# Shaping a minibinder against a Pseudomonas DUF4265 protein

The starting design is a 64-residue minibinder that lays its third strand alongside a strand of the target, a DUF4265 domain-containing protein from Pseudomonas.

Target sequence: MQDIRVHVIKFEEGPEKFNGSVSDWNLMLPEKVSDEDALRIGYVLEFDSGGDGELFKVRHWNRKIVGGPLTKKSEWTLELGASRRLSAAAVESIMDAYTPGTDLDDLFVEKLEYCLVHGHKAPERIDNTGLLRHAMSFEEAKMAVANFYSVGSDQVHIRIIG

Starting design: SNYRVVEATERPANLGGRLFIVFRIVVLFDSGIWIQQDPYVPADADDVDEIRRAWERAVRELRQ

Here is the predicted structure of the unmutated complex.
Amino acid sequence: MQDIRVHVIKFEEGPEKFNGSVSDWNLMLPEKVSDEDALRIGYVLEFDSGGDGELFKVRHWNRKIVGGPLTKKSEWTLELGASRRLSAAAVESIMDAYTPGTDLDDLFVEKLEYCLVHGHKAPERIDNTGLLRHAMSFEEAKMAVANFYSVGSDQVHIRIIG
Amino acid sequence: SNYRVVEATERPANLGGRLFIVFRIVVLFDSGIWIQQDPYVPADADDVDEIRRAWERAVRELRQ
Repeated sequence: MQDIRVHVIKFEEGPEKFNGSVSDWNLMLPEKVSDEDALRIGYVLEFDSGGDGELFKVRHWNRKIVGGPLTKKSEWTLELGASRRLSAAAVESIMDAYTPGTDLDDLFVEKLEYCLVHGHKAPERIDNTGLLRHAMSFEEAKMAVANFYSVGSDQVHIRIIG
Repeated sequence: SNYRVVEATERPANLGGRLFIVFRIVVLFDSGIWIQQDPYVPADADDVDEIRRAWERAVRELRQ
């Protein structure tokens, strides 16, 4: 038995899939998730009240700590490596058998892995391993750019155009 | 430069009954702000060597 868990995200019915949902094969964990608990998350299950969902397998666990005098805080981002769309019946089967926040037994892990064998794989990210480019804030980006051009960070302006 | 790399290490970690390789880098900015990034990669993952190479490259680029 491994200390592996499923992180469950149930959406309210409707279009609000903001913070705390999977985006582009990544998931930023809520602040309340401790460092120890973050590393126990091996799978993510997302679904809405209409029932269909998606199962993901975590590939890497990326911890980022941004600190200064008197403060620091861990931010965890899960990099997902595989996915499988699930019918409402399949989601219900998992949710009937699984209690969120508990460890999986080996047979349940095998079941999830079997589901994922014929799923989708995340794109290869040879140039992005989660190091230093993962979940950068504007402030962190300003510091990196300022360093590259040998200017003060207050001289750097970053805009998102689109 | 406005920053320096103050730590770049590769270490095993046994957490939650699983063995990981942790590739740590810590950058300290002149402002006193620091950024630490720790990818945790399962020691038996197929891509450990690829991740190690990417991490080594990132460290070299930051130290230039």

Binder residues W34, Q36, D38 and Y40 form backbone hydrogen bonds with target G67, I65, R63 and W61, respectively. Every structure and binding verdict here comes from prediction, not measurement. Each design is made from, and compared with, the best so far, called the template.

## 1. D38G

Binder D38 pairs backbones with target R63 and forms a salt bridge to it, so what does D38G do? It is predicted to be severely damaging. No reliable pose emerges, perhaps because flexible glycine loosens the pairing strand.

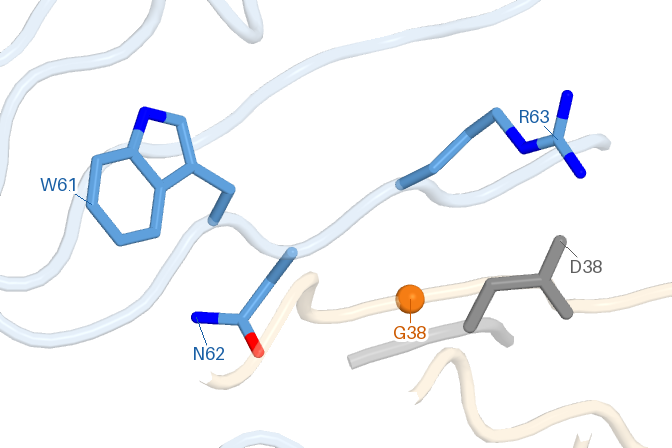
D38G overlaid on the template pose near target W61, N62 and R63, with the old side chain gray, the new orange and target residues blue. In every panel, a dashed line is a polar contact in that particular model; the description keeps to bonds found in a majority of the models.

## 2. G32T+I51L

Binder G32 grazes target G67, G68 and P69, while I51, in the binder's helix, rests on target H60. How does G32T+I51L fare? The pair is predicted to be very damaging. The binder finds no clear placement, and neither replacement can be blamed alone.

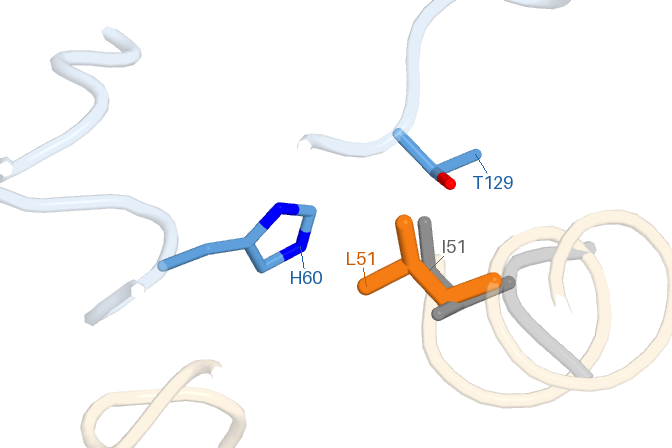
I51L overlaid on the template pose near target H60 and T129.

## 3. F20Q+S31K

On the binder, F20 in the second strand meets target L39 and W61, and loop residue S31 has no lasting partner. What about F20Q+S31K? The prediction is strongly damaging. No dependable pose remains, plausibly because a hydrophobic contact is lost, though S31K may contribute.

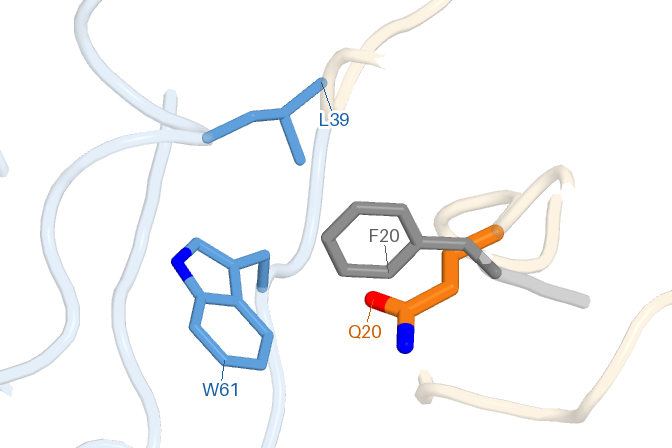
F20Q overlaid on the template pose near target L39 and W61.

## 4. D38K+D47E

What follows from D38K+D47E, where binder D38 bridges to target R63 and loop residue D47 hydrogen-bonds to target H60? This design is predicted to be highly damaging. Its placement is uncertain. Lysine probably repels R63, although D47E is not tested separately.

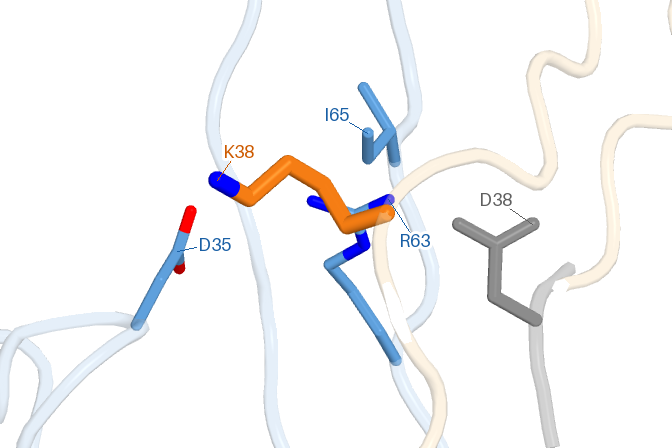
D38K overlaid on the template pose near target D35, R63 and I65.

## 5. Y40F

Binder Y40 sits against target L39, W61 and W76 and hydrogen-bonds to R63. What happens when Y40F removes its hydroxyl? The replacement is predicted to be strongly advantageous and enters the template.

F40 keeps those ring contacts and the backbone bond, and now lies against R63, while binder V27 gains contact with target L132. This largely nonpolar site may accommodate a plain ring more easily than a hydroxyl.

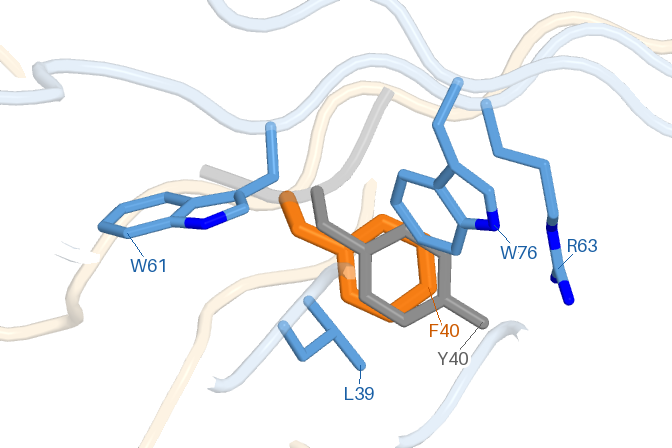
Y40F among target L39, W61, R63 and W76.

## 6. I35M+A54F

Binder I35 touches target K64 and V66, and helix residue A54 touches target N128. How does I35M+A54F compare? It is predicted to be damaging.

The pose shifts, M35 loses V66, and F54 only brushes N128. New contacts, including a salt bridge from binder D47 to target R125, apparently do not make up for the poorer fit. Either replacement could be responsible.

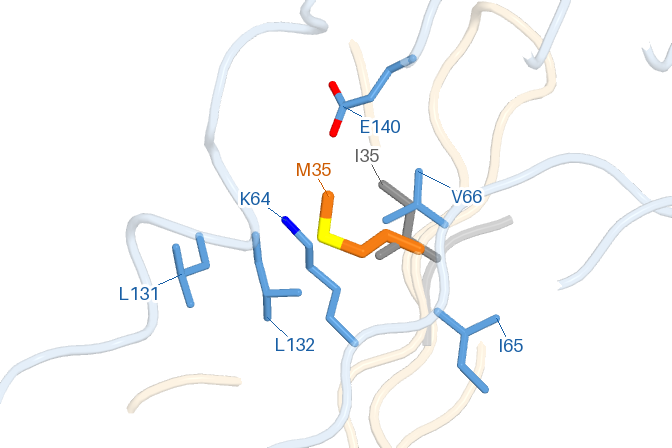
I35M near target K64, I65, V66 and L132.

## 7. G16V+Q37W

Binder loop residue G16 skims target D3, and strand residue Q37 skims target R63 and L132. What does G16V+Q37W bring? Together they are predicted to be advantageous, and both are carried forward.

V16 meets target helix residues E36, L39 and R40, and W37 lies against target K64 and L132, although binder V27 loses L132. Added buried surface at either site could explain the gain.

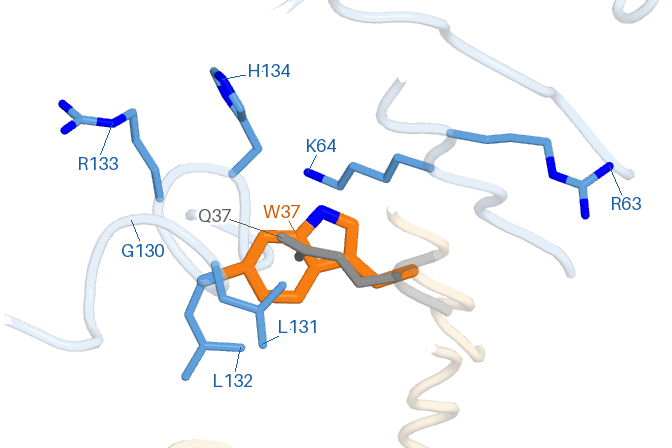
Q37W near target R63, K64 and L132.

## 8. F40L+L62P

Binder F40 contacts target L39, W61, R63 and W76, while helix residue L62 contacts target L132. Where does F40L+L62P land? The combination is predicted to be very damaging.

L40 keeps the backbone bond but loses L39 and R63, and P62 has no steady contact. Leucine may underfill the site, proline may fray the helix, or both.

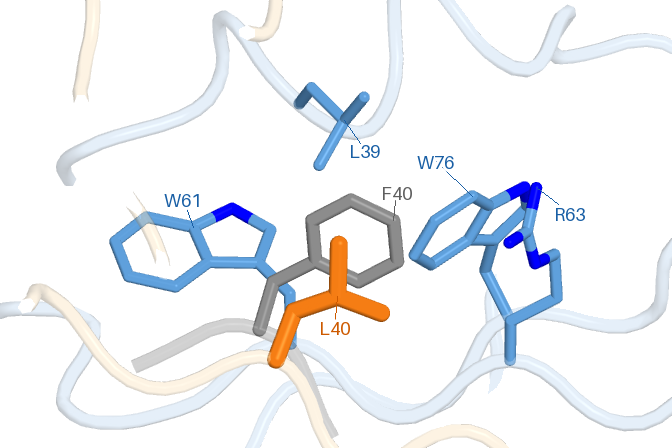
F40L among target L39, W61, R63 and W76.

## 9. Q36E+W37S

With binder Q36 paired to target I65, and W37 against target K64 and L132, what does Q36E+W37S do? It is predicted to be severely damaging. No convincing pose forms. Losing the large ring is one possible cause and adding a charge beside I65 is another.

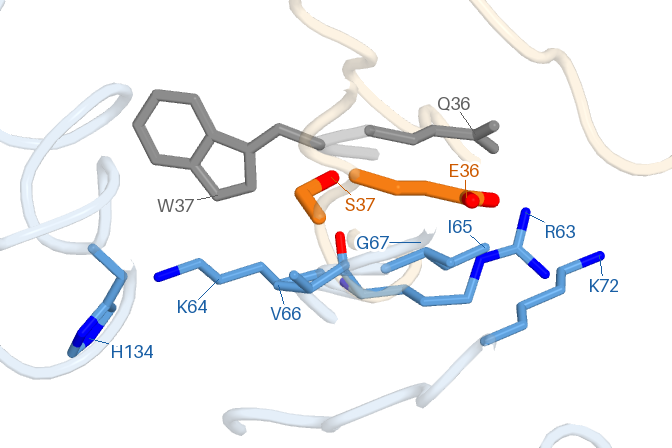
Q36E+W37S overlaid on the template pose near target K64, I65 and V66.

## 10. P39Q

Binder P39, within the pairing strand, rests on target L131. What comes of P39Q? This replacement is predicted to be advantageous, and the design becomes the template.

The pose adjusts, and Q39 hydrogen-bonds to target H60 and N128. These bonds probably help, as may relieving the strand of a proline.

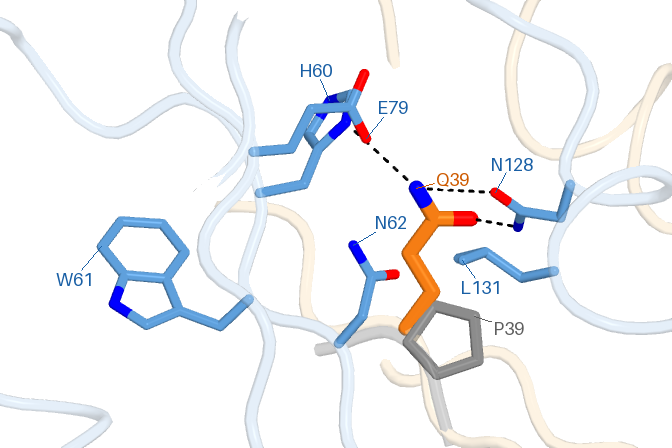
P39Q near target H60, N128 and L131.

## 11. F20R

What if F20R replaces the binder ring lying on target L39 and W61? The result is predicted to be highly damaging.

R20 holds no steady contact, the binder moves, and its I35 loses target V66. As the design containing F20Q also suggests, this patch seems to need a nonpolar partner.

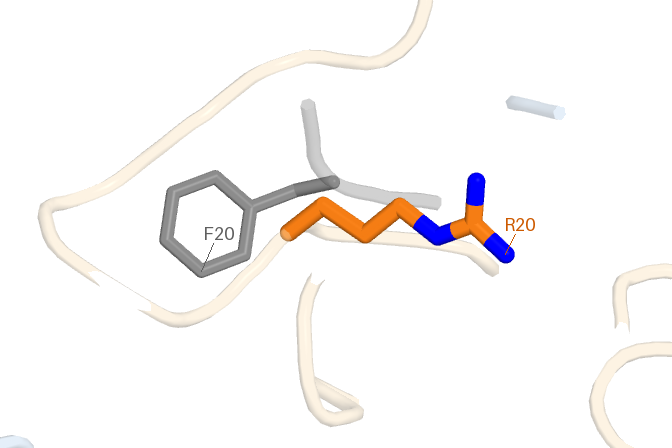
F20R with the old binder overlaid on the new pose and no target residue near enough to draw.

## 12. F29W

Binder F29, on the second strand, leans on target E139. How is F29W received? It is predicted to be tolerated, and the template stays. In a shifted pose W29 meets target M136 instead, apparently an even trade.

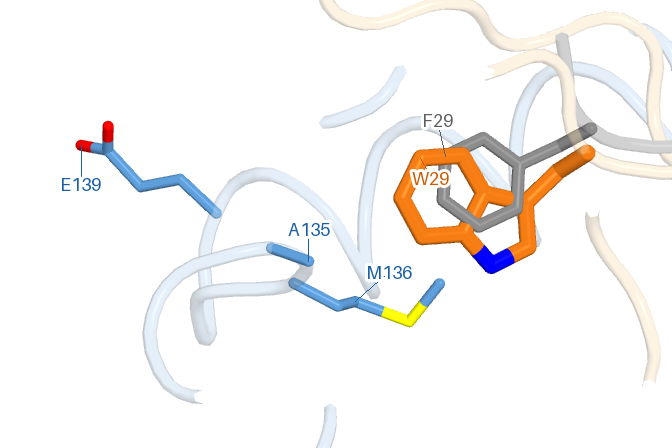
F29W near target A135, M136 and E139.

## 13. L62V

Binder L62 now only grazes target L132, so what does L62V change? The prediction is neutral, and the template keeps leucine. V62 touches target M136 and binder R57 gains a salt bridge to target D127, but the contacts do not explain why no benefit follows.

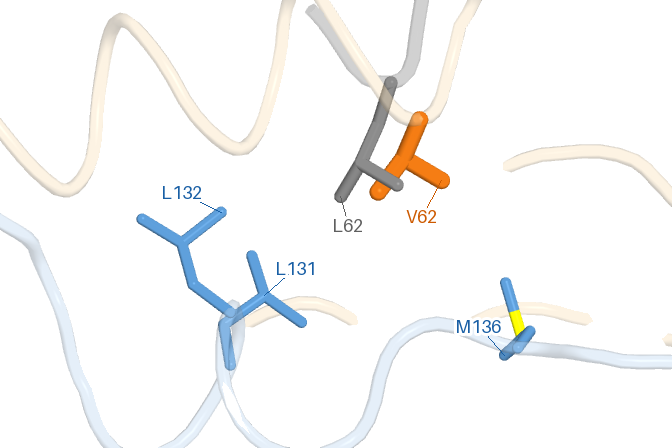
L62V near target L131, L132 and M136.

## 14. D38N+V41L

Binder D38 forms its salt bridge with target R63, and V41 sits on target H60. How does D38N+V41L turn out? The pair is predicted to be tolerated and is not carried forward.

N38 keeps only the backbone bond, L41 still meets H60, and binder R24 no longer lies near the like-charged R63. The salt bridge thus seems dispensable here, perhaps offset by reduced repulsion.

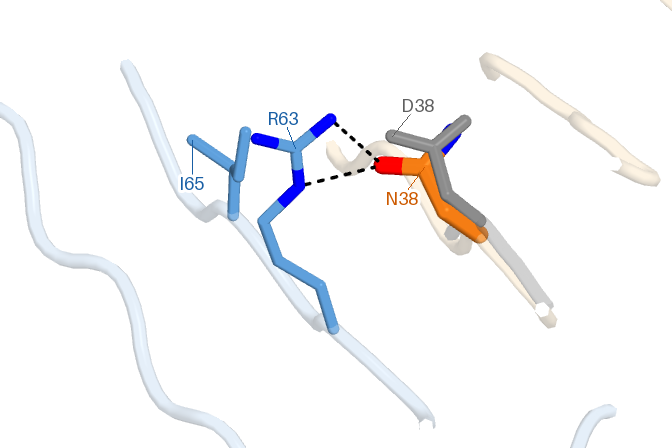
D38N near target R63 and I65.

## 15. I51W

Binder I51 lies against target H60 and I126. What is the effect of I51W? It is predicted to be tolerated, leaving the template unchanged. W51 keeps H60 but loses I126, while binder Q39 gains a possibly compensating hydrogen bond to target E79.

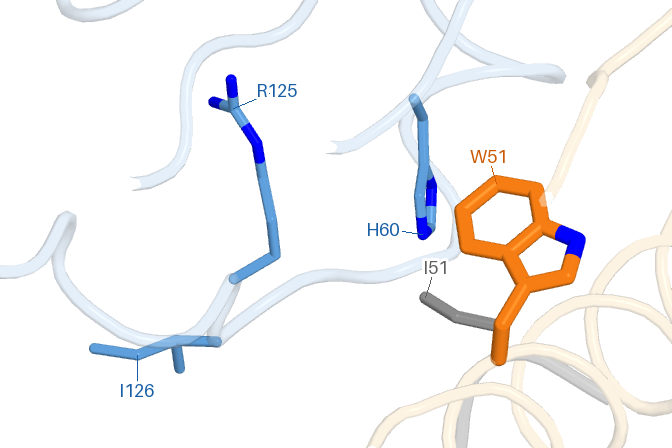
I51W near target H60, R125 and I126.

## 16. I51Y

And I51Y, at the same binder position beside target H60 and I126? The predicted effect is again neutral, so isoleucine stays. The pose shifts, Y51 meets target H60 and N128, and binder Q39 bonds to target E79. The site appears roomy enough for a ring.

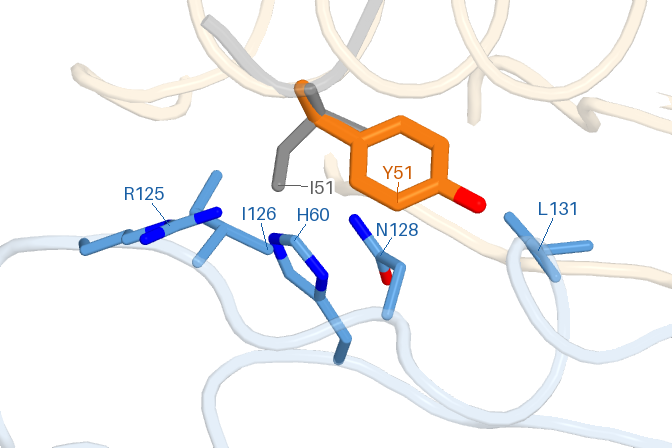
I51Y near target H60, I126 and N128.

## 17. I51R+A58H

Along the binder's helix, I51 contacts target H60 and I126, and A58 brushes target L132. What does I51R+A58H do? It is predicted to be tolerated, without displacing the template.

In a shifted pose, R51 keeps H60, H58 reaches target G130, and binder Q39 touches H60 without its hydrogen bond. Contact with H60 may be enough at position 51.

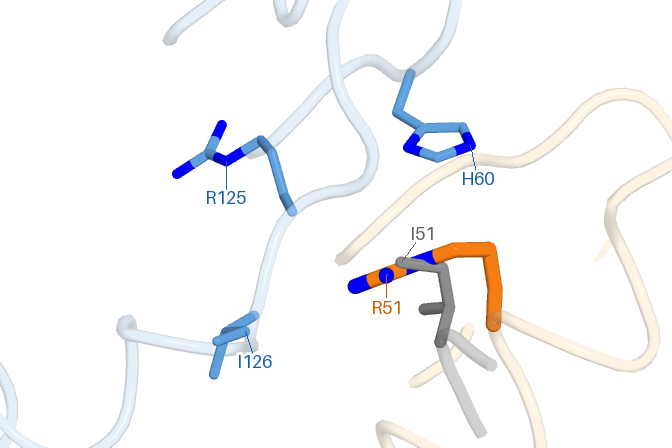
I51R near target H60, R125 and I126.

## What the predictions favor

The best design is design 10, carrying G16V+Q37W+P39Q+Y40F. Relative to the start, this set is predicted to be strongly advantageous, with a confidently modelled interface.

Final sequence: SNYRVVEATERPANLVGRLFIVFRIVVLFDSGIWIQWDQFVPADADDVDEIRRAWERAVRELRQ

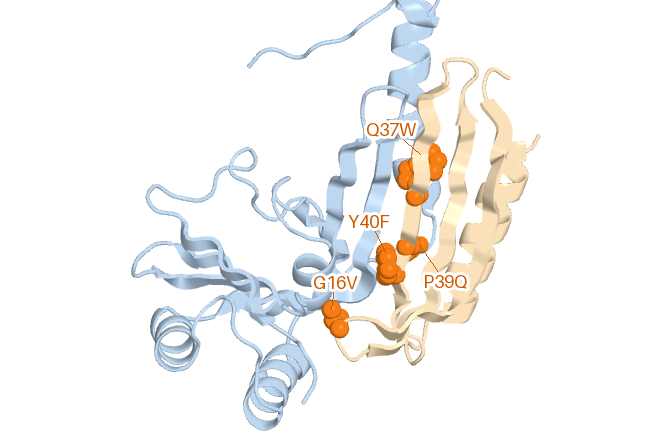
The final complex, with the target pale blue, the binder pale orange and side chains that differ from the start as orange spheres.

The predictions favor a binder strand paired with the target through positions 34, 36, 38 and 40. Phenylalanines at binder positions 20 and 40 suit the patch around target L39 and W61, and glutamine at 39 supplies hydrogen bonds to target H60 and N128. Binder V16 and W37, favored as a pair, extend the nonpolar contact.

Binder position 51 accepts several large side chains, 29 accepts tryptophan, 62 accepts valine, and 38 accepts asparagine alongside V41L. The predictions argue against glycine at 38, arginine at 20, tyrosine at 40 and proline at 39. Less certainly, because the replacements come in pairs, they also disfavor a positive charge at 38, smaller side chains at 37 and 40, and proline in the helix.